The target is an ankyrin repeat protein from Stenotrophomonas, possibly just one domain of it.

Target sequence: MHNILIDPPRIAYLKIHHQELRTFHDRPKYWPSLRGALLTRDEARAMPLLDSWYLSSCAQETLWMAATLRLENVFAYVAKDHHPAMWGSLHLCMACLSGDEYAVGLLAPFTKGSGWDDPLVCAARSGNAALVQSILPHCDARAHGSQALVEACGVGSLEVVQHLLPHSSQIAAAARALPLAAARGEVGIVAEILASPLPDRQTACYRAWEYAVKYRQTACIEMLNEYAKVLPHTGLAALRPST

Starting minibinder sequence: GISPEESIELMYFFDENLFDFLDKNISDPEEYFETYKKSAEEFLEIFAALRDGEVTLEEAKELTEIIIKSS

Computed backbone of the complex, before any changes:
């Protein structure tokens, strides 16, 4: 998903982070030694190597490796002085895809709130319902226009939708999630969203129907037609094509 | 599933190859960053395939080289 808007403050941000990206991968000669110590889980060997300016150029990778390999002392030491940057969101996504709840818990607080790298959004994109359930109490399901719910619809995970929907924006459910689910033919997800509290049900149902028709999702069309029969009488019923 | 060791090995392979490519071929900061993001998104798909057993670690590395060279 490439929804980044480019403007002058964003361009300045990209230039700063580009410089940090290049510095991050400018690896001094002792990086193989640090990496080797981390891979063998040898914190005693790793800790003296962490005491140099070298750490600032490898902090993100070191945090991720420490979280992944359960090196708590290394993680705590590095995390004290550093905050994950944009590539920390790649590592968070990898931890989510791996189902690594421990690493997700350690890395998520260092992720700055873009929709792409929000912990709950990453977990929803993974389709891992157990992970979503475990981190949900510590996250805001309404964040970024309830992007986590939208991602769950995109990957087609009914179980993740069921966990997220009660905590998500009703406006986003009606305007973003429901049409996407209908367009993708996700009959169970459409039914789940329709069963939830929604603003302006007639408009939401009609829009979802339009998307289902556009993408030839016959099962969703049939469900939405049946759902429309039980809606309160409105002008929308008079305008609907024959079923 | 995927082990911590496989995850780290594939990430290291991606990281080394991607940044070597970017440093040699792209000087514009905006293009550098956008190419990194696009490559990272494609890499996550390869990682998911490895997790699901659809590819071996060696196949994941081969695919990783392909996505980097095609960017």
């Amino acid at each position: 998903m490439h929804n980044i808007l480019i403007d002058p403050p964003r361009i300045a941000y990209l230039k700063i982070h580009h410089q940090e990206l290049r510095t991050f991968h400018d690896r001094p000669k002792y990086w193989p030694s640090l990496r080797g110590a981390l891979l063998t889980r040898d914190e005693a060997r790793a800790m003296p190597l962490l005491d140099s300016w070298y750490l600032s150029s490898c902090a993100q990778e070191t945090l991720w490796m420490a979280a992944t390999l359960r090196l708590e002392n290394v993680f705590a030491y590095v995390a004290k002085d550093h905050h994950p940057a944009m590539w920390g969101s790649l590592h968070l996504c990898m931890a989510c895809l791996s189902g690594d709840e421990y690493a997700v818990g350690l890395l998520a607080p260092f992720t700055k709130g873009s929709g792409w790298d929000d912990p709950l959004v990453c977990a929803a994109r993974s389709g891992n319902a157990a992970l979503v359930q475990s981190i949900l109490p510590h996250c805001d399901a309404r964040a970024h226009g309830s992007q986590a719910l939208v991602e769950a619809c995109g990957v087609g995970s009914l179980e993740v939708v069921q966990h997220l929907l009660p905590h998500s924006s009703q406006i986003a459910a009606a305007a973003r999630a429901l049409p996407l689910a209908a367009a993708r033919g996700e009959v169970g997800i459409v039914a789940e969203i329709l069963a939830s509290p929604l603003p302006d049900r007639q408009t939401a149902c009609y829009r979802a129907w339009e998307y289902a028709v556009k993408y030839r999702q016959t099962a969703c069309i049939e469900m939405l037609n049946e759902y429309a029969k039980v809606l309160p009488h409105t002008g929308l019923a008079a305008l609907r094509p024959s079923t | 599933g995927i082990s911590p060791e496989e995850s780290i090995e594939l990430m290291y392979f991606f990281d080394e190859n991607l940044f070597d490519f970017l440093d040699k071929n792209i000087s514009d900061p905006e293009e550098y960053f956008e190419t990194y993001k696009k490559s990272a998104e494609e890499f996550l798909e390869i990682f998911a395939a490895l997790r699901d057993g659809e590819v071996t670690l060696e196949e994941a590395k081969e695919l990783t080289e392909i996505i980097i060279k095609s960017s």

All structures and binding effects described here come from computation, not measurement.

## Mutant 1

Problem. In the starting binder, Tyr12 touches target Arg35, Phe19 target Leu21, Ala40 target Leu90, and Leu44 target Leu90, Cys93 and Leu97. What follows from Tyr12 to Ile, Phe19 to Leu, Ala40 to Thr and Leu44 to Asn?

Solution. Predicted affinity falls sharply, and the complex cannot be modelled reliably. Polar Asn44 facing a hydrophobic patch is a plausible cause, though four mutations share the result. The starting design remains the baseline.

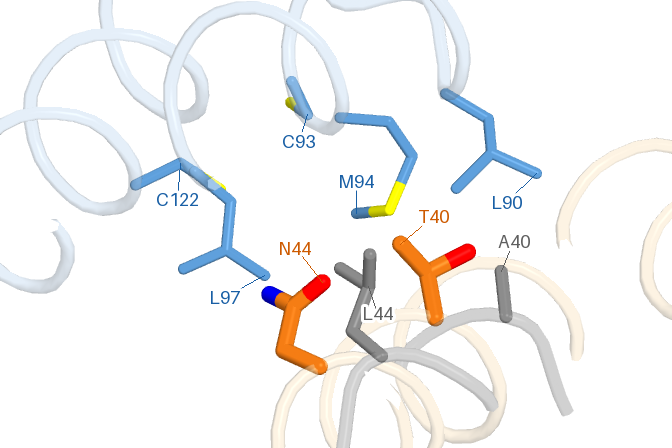
Leu44 to Asn and Ala40 to Thr near target Leu90, Cys93 and Leu97, with old side chains gray, new ones orange and target residues blue. Throughout, dashed lines are the polar contacts of just the one model drawn; the description keeps to bonds found in a majority of the models.

## Mutant 2

Problem. Binder Pro4 grazes target Arg41, Thr68 and Leu69, while Tyr12 rests against target Arg35. How do Pro4 to Asn and Tyr12 to Met fare?

Solution. Predicted binding is reduced, so both are discarded. Asn4 meets target Thr68 and Met12 adds target Leu39, while binder Leu44 loses target Leu97. With other contacts also gained, the cause is unclear.

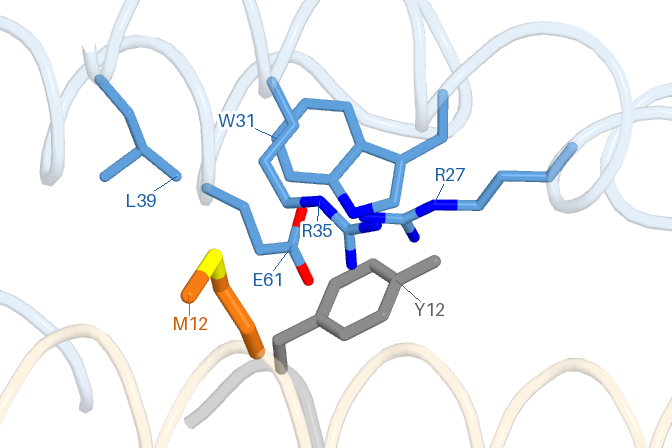
Tyr12 to Met beside target Trp31, Arg35 and Leu39.

## Mutant 3

Problem. Binder Phe19 contacts target Leu21, and Glu41 only brushes target Met1. What do Phe19 to Trp and Glu41 to Arg do?

Solution. The pair is predicted to improve binding and becomes the baseline. The binder repositions, bringing Trp19 against target Leu14 and its Arg41, Tyr36 and Lys37 against target Trp116. Arginine can lie well along an aromatic ring, which may help, but neither mutation is tested alone.

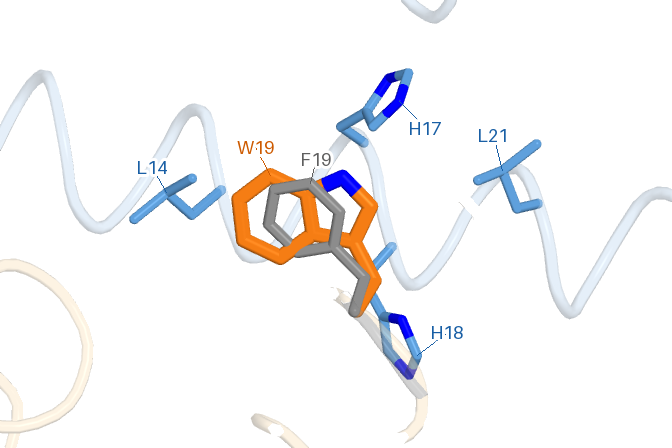
Phe19 to Trp near target Leu14 and Leu21, with the old binder laid onto the new pose.

## Mutant 4

Problem. Binder Glu5 forms a salt bridge with target Arg41, and Phe14 touches target Leu90. What is the effect of Glu5 to Leu and Phe14 to Trp?

Solution. Predicted affinity falls, and the baseline stands. Leu5 gives up the salt bridge for a glancing contact with target Leu69. Trp14 keeps target Leu90, but the binder moves and its Met11 loses target Leu90 and His91. The missing charge pair or the larger ring could be responsible.

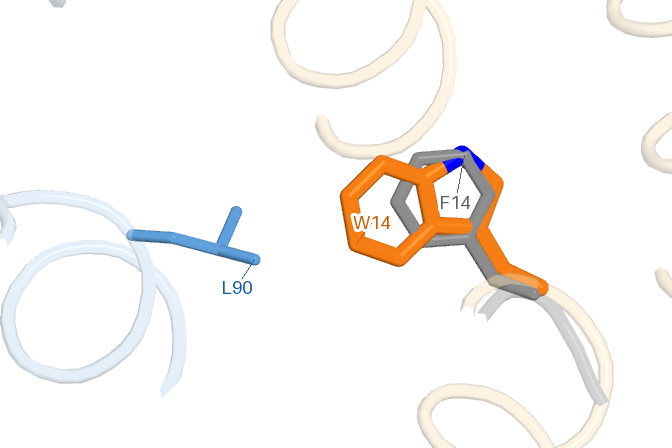
Phe14 to Trp beside target Leu90, with the old binder laid onto the new pose.

## Mutant 5

Problem. Binder Ser7 skims target Trp64 and Met94, and Ile8 nestles among target Leu39, Trp64, Thr68 and Leu69. Asp20 has no lasting partner, and Phe33 touches target Trp87. What about Ser7 to Gln, Ile8 to Phe, Asp20 to Phe and Phe33 to Tyr?

Solution. Predicted binding is essentially unchanged, and the mutant is not kept. Phe8 adds target Met65 and a backbone hydrogen bond to target Arg35. Gln7 meets target Trp64, Tyr33 moves to target Pro8 and Ile11, and Phe20 stays unengaged. The pocket around binder position 8 seems to accept a phenyl ring, though the added contacts bring no net gain.

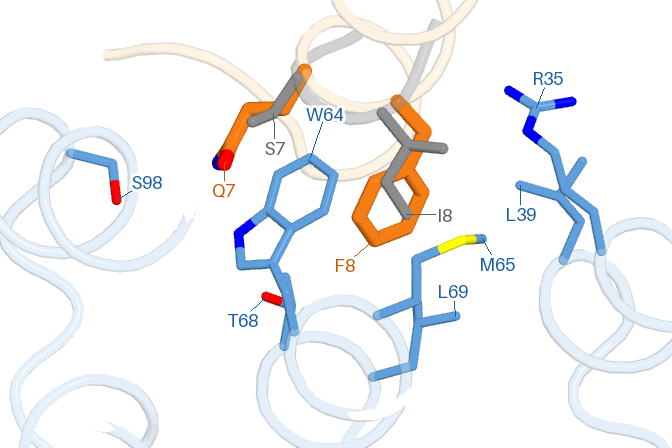
Ile8 to Phe and Ser7 to Gln among target Leu39, Trp64, Met65 and Leu69.

## Mutant 6

Problem. Binder Lys37 and Ala40 both lie against target Trp116, while Ser7 and Asp20 contribute little or no contact. What happens with Ser7 to Tyr, Asp20 to Trp, Lys37 to Phe and Ala40 to Tyr?

Solution. Predicted binding is greatly reduced, no credible complex emerges, and all four are dropped. Large rings replacing small residues at positions 7 and 40 may crowd the interface.

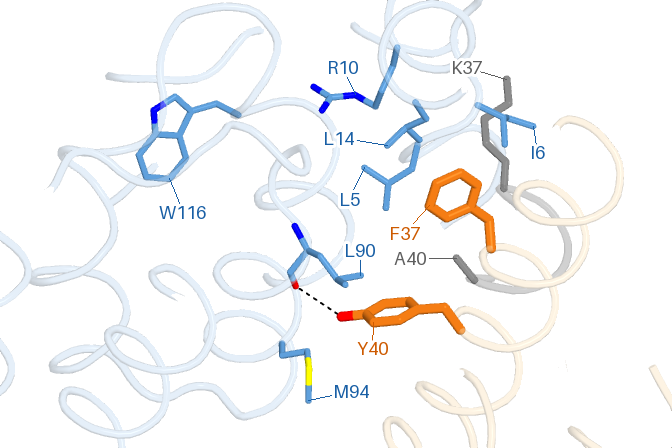
Ala40 to Tyr and Lys37 to Phe near target Leu90 and Trp116.

## Mutant 7

Problem. Binder Phe14 touches target Leu90, and Lys37 and Ala40 touch target Trp116. How does the baseline respond to Phe14 to Ala, Lys37 to Arg and Ala40 to Pro?

Solution. Predicted affinity falls steeply, so nothing carries forward. Ala14 loses contact, Arg37 just reaches target Asn3, and Pro40 meets target Asn3 and Ile4 as the binder shifts. Proline lacks the backbone NH needed for helical hydrogen bonding and may distort the second helix.

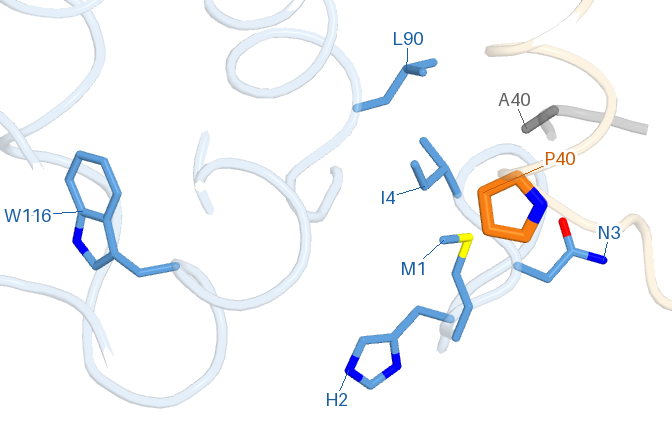
Ala40 to Pro near target Asn3, Ile4, Leu90 and Trp116.

## Mutant 8

Problem. Binder Met11 sits among target Trp64, Leu90, His91 and Met94. Trp19 touches target Leu14, and Asp23 pairs with target Arg22. What comes of Met11 to Phe, Trp19 to Glu and Asp23 to Glu?

Solution. Predicted affinity rises, making this the new baseline. In an adjusted pose, Phe11 keeps all four neighbours and adds target Trp87. Glu19 touches target His25 and forms a salt bridge with target Arg27, while Glu23 has no stable partner. A rigid ring in an aromatic-rich pocket and the new charge pair may both contribute.

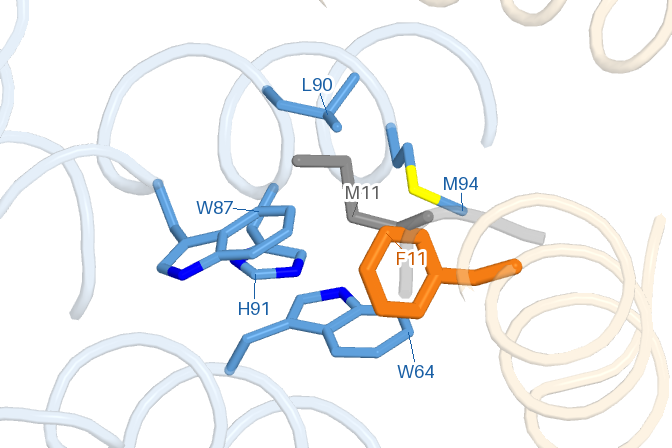
Met11 to Phe among target Trp64, Trp87, Leu90, His91 and Met94.

## Mutant 9

Problem. Binder Ile8 touches target Leu39, Trp64 and Leu69, and Phe11 fills the pocket beside that tryptophan. Glu16 pairs with target Arg35, and Phe33 contacts target Phe24, Met86 and Trp116. What results from Ile8 to Asn, Phe11 to Met, Glu16 to Asp and Phe33 to Tyr?

Solution. The set is predicted to impair binding severely and is dropped, with no dependable model of the complex. Met11 and Tyr33 appeared in earlier designs that docked, so suspicion falls on polar Asn8 in a greasy pocket, and perhaps on the shorter reach of Asp16.

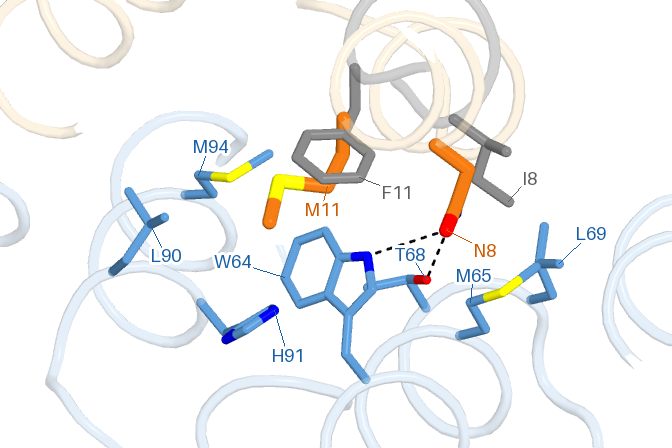
Phe11 to Met and Ile8 to Asn near target Trp64, Leu69, His91 and Met94.

## Mutant 10

Problem. Binder Glu19 engages target His25 and Arg27, Pro29 grazes target Leu21, and Leu44 contacts target Leu90, Cys93 and Leu97. What do Glu19 to Gln, Pro29 to Ile and Leu44 to Phe bring?

Solution. Predicted affinity falls a long way, and the baseline holds. Neutral Gln19 loses the salt bridge, Ile29 meets target His18, and Phe44 adds target Met94 and Cys122. The binder moves and loses two hydrogen bonds to target His25. The bulkier Phe44 may lever it out of place, compounding the lost charge.

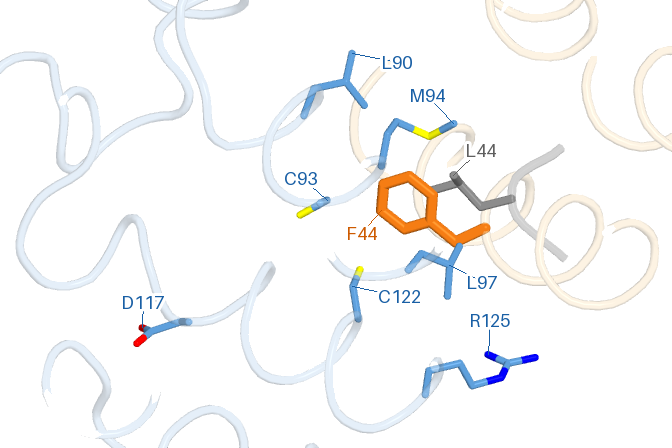
Leu44 to Phe among target Leu90, Cys93, Met94, Leu97 and Cys122.

## Mutant 11

Problem. Binder Ile8 contacts target Leu39, Trp64 and Leu69, Ala40 target Leu90 and Trp116, and Phe47 target Met94 and Leu97. What is expected of Ile8 to Trp, Ala40 to Val and Phe47 to Leu?

Solution. Predicted binding is drastically reduced, with no trustworthy docking, and the mutant is set aside. Trp8 may overfill a pocket that took Phe, and branched Val40 may lack room.

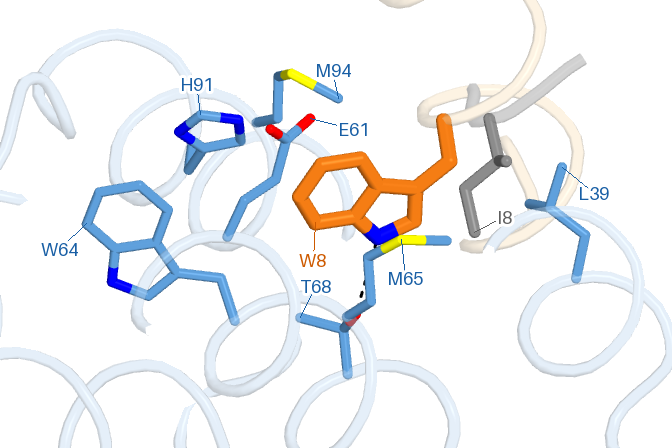
Ile8 to Trp near target Leu39, Trp64, Met65 and Thr68.

## Mutant 12

Problem. Binder Ile8 lies by target Leu39, Trp64 and Leu69. Binder Arg41 and Arg51 hydrogen-bond to the backbone of target Trp116 and Leu97, respectively. How do Ile8 to Met, Arg41 to Ile and Arg51 to Lys compare?

Solution. These mutations are predicted to impair binding and are not retained. Met8 adds target Met65 and Thr68 in a shifted pose. Ile41 merely rests on target Trp116, and Lys51 on target Ser98. Losing both backbone hydrogen bonds may outweigh the extra packing.

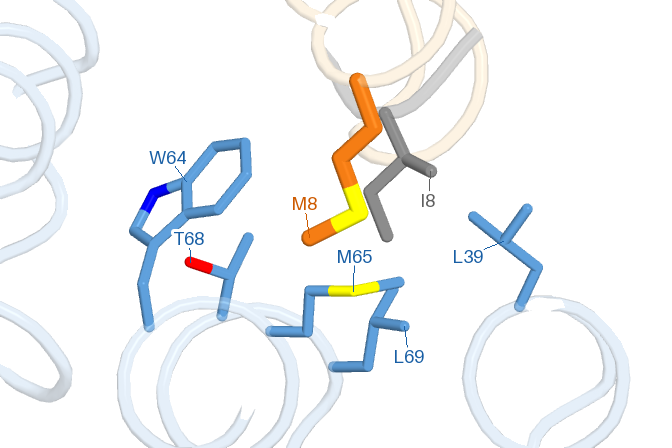
Ile8 to Met among target Leu39, Trp64, Met65, Thr68 and Leu69.

## Mutant 13

Problem. Binder Ile8 again faces target Leu39, Trp64 and Leu69, and Phe33 faces target Phe24, Met86 and Trp116. What follows Ile8 to Val and Phe33 to Leu?

Solution. Predicted affinity falls, leaving the baseline in place. Val8 keeps its neighbours and adds target Met65, but Leu33 disengages and polar contacts with target Glu61 and His25 disappear. The smaller valine may fill its pocket less well and let the binder slip.

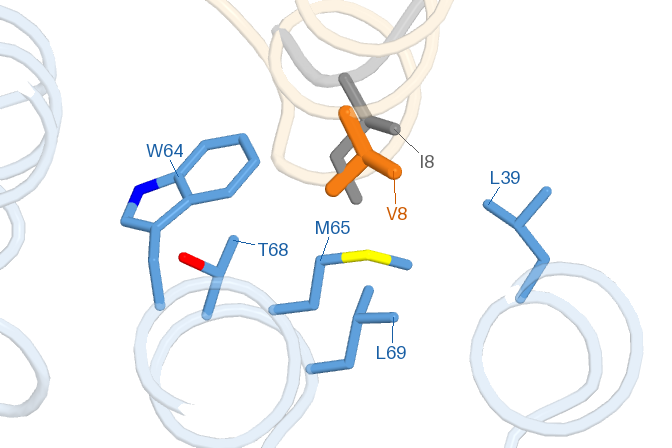
Ile8 to Val among target Leu39, Trp64, Met65 and Leu69.

## Mutant 14

Problem. Binder Glu30 touches target Leu21, Tyr32 touches target Phe24 and hydrogen-bonds to target His25, and Phe47 covers target Met94 and Leu97. What do Glu30 to Asp, Tyr32 to Ile and Phe47 to Val do?

Solution. Predicted binding is reduced, and none is kept. Asp30 and Ile32 lose contact, and as the binder moves, its Glu19 parts from target Arg27. Val47 retains both partners but probably buries less of them.

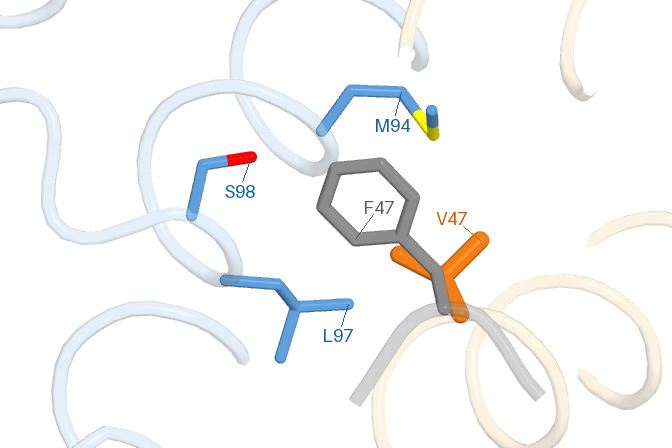
Phe47 to Val beside target Met94, Leu97 and Ser98.

## Mutant 15

Problem. Binder Phe33 contacts target Phe24, Met86 and Trp116, and binder Arg41 hydrogen-bonds to that tryptophan's backbone. What happens with Phe33 to Lys and Arg41 to Lys?

Solution. Predicted affinity stays about level, as does the choice of baseline. Lys33 trades hydrophobic packing for a salt bridge with target Glu20, and Lys41 lies against target Trp116 without the hydrogen bond. Neither the ring nor that bond seems indispensable here.

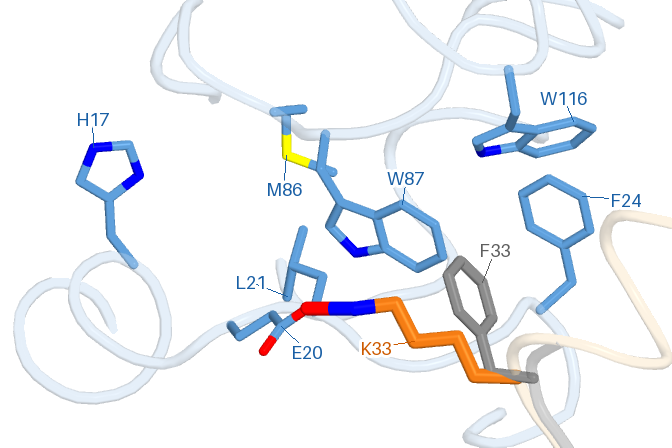
Phe33 to Lys near target Glu20, Phe24, Met86 and Trp116.

## Mutant 16

Problem. Binder Tyr12 touches target Trp31, Arg35 and Met65 and hydrogen-bonds to target Glu61. Tyr36 contacts target Phe24, His25 and Trp87, Lys37 touches target Trp116, and Glu42 is unpartnered. What results from Tyr12 to Leu, Tyr36 to Phe, Lys37 to Glu and Glu42 to Arg?

Solution. Predicted binding is improved, and all four enter the baseline. Leu12 settles against target Arg35, Leu39 and Met65, while Arg42 remains free. In the new pose, Phe36 meets target Ile6, and Glu37 touches target Ile4 and Leu5 and hydrogen-bonds to the backbone of target Leu5 and Ile6. This hold on the target's N-terminal loop may explain the gain. Leu12 cannot be credited alone, especially as mutants carrying Ile or Met there fared worse.

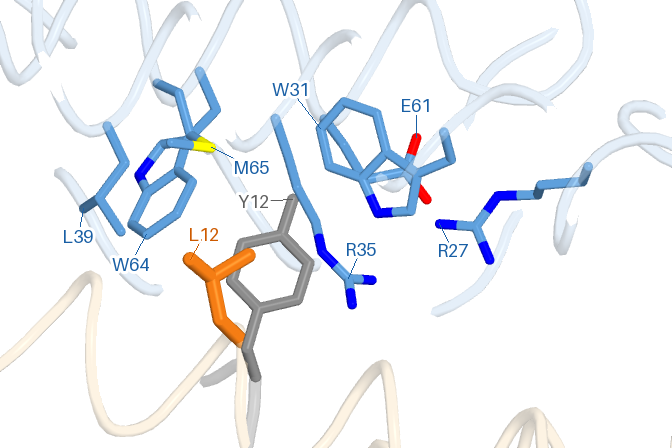
Tyr12 to Leu near target Arg35, Leu39, Glu61 and Met65.

## Mutant 17

Problem. Binder Ile2 touches target Ser98, Glu5 pairs with target Arg41, Phe36 touches target Ile6, and Arg51 hydrogen-bonds to the backbone of target Leu97 and Arg125. How do Ile2 to Leu, Glu5 to Lys, Phe36 to Leu and Arg51 to Pro fare?

Solution. Predicted affinity falls heavily, and the baseline is retained. The binder shifts, and Leu2 and Leu36 disengage. Lys5 swaps the salt bridge for a hydrogen bond to the backbone of target Leu39, and Pro51 only skims target Leu97. The charge reversal and a proline in the helix are both likely liabilities.

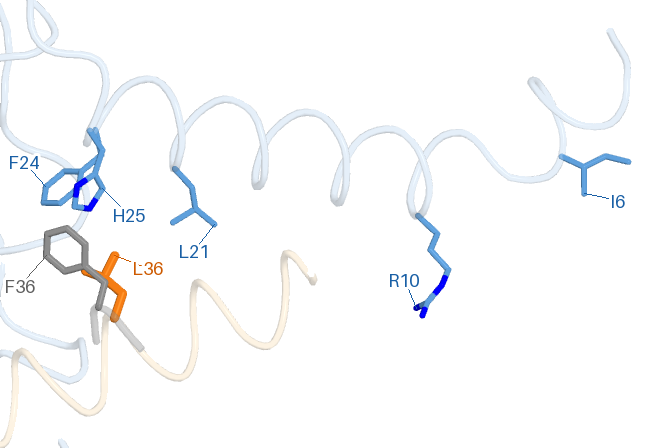
Phe36 to Leu near target Ile6, Arg10 and Phe24.

## What the predictions favor

Mutant 16, which builds on mutants 3 and 8, is the best design overall. Its interface is modelled with confidence, and its predicted binding is greatly improved over the start.

Final sequence: GISPEESIELFLFFDENLEDFLEKNISDPEEYFETFEKSARRFLEIFAALRDGEVTLEEAKELTEIIIKSS

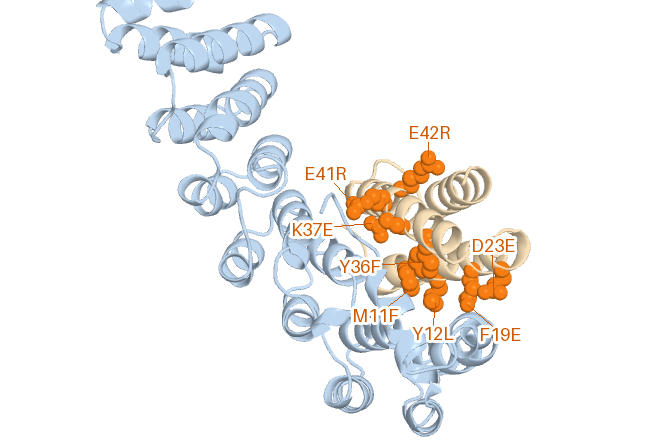
The final complex, with the target pale blue, the binder pale orange and side chains that differ from the start as orange spheres.

Every mutant combines mutations, so preferences at single positions remain inferences. The predictions favor a hydrophobic core spanning both binder helices. On the first, Ile8 and Phe11 flank target Trp64, with Leu12 against target Leu39 and Met65. On the second, small Ala40, medium-sized Leu44 and aromatic Phe43 and Phe47 cover target Leu90, Cys93, Met94 and Leu97.

Around this core, the models favor acidic binder residues at 5, 16 and 19, facing target Arg41, Arg35 and Arg27, respectively. Binder Phe36, Glu37 and Arg41 hold the target's N-terminal loop, with that arginine also pairing with target Asp118. Binder Arg51 supplies hydrogen bonds to the target backbone, while position 33 appears more forgiving.

The predictions argue against polar residues at binder positions 8 and 44, Trp at 8, Phe at 44, anything larger than Ala at 40, smaller residues at 47, proline at 40 or 51, and loss of the negative charge at 5 or 19.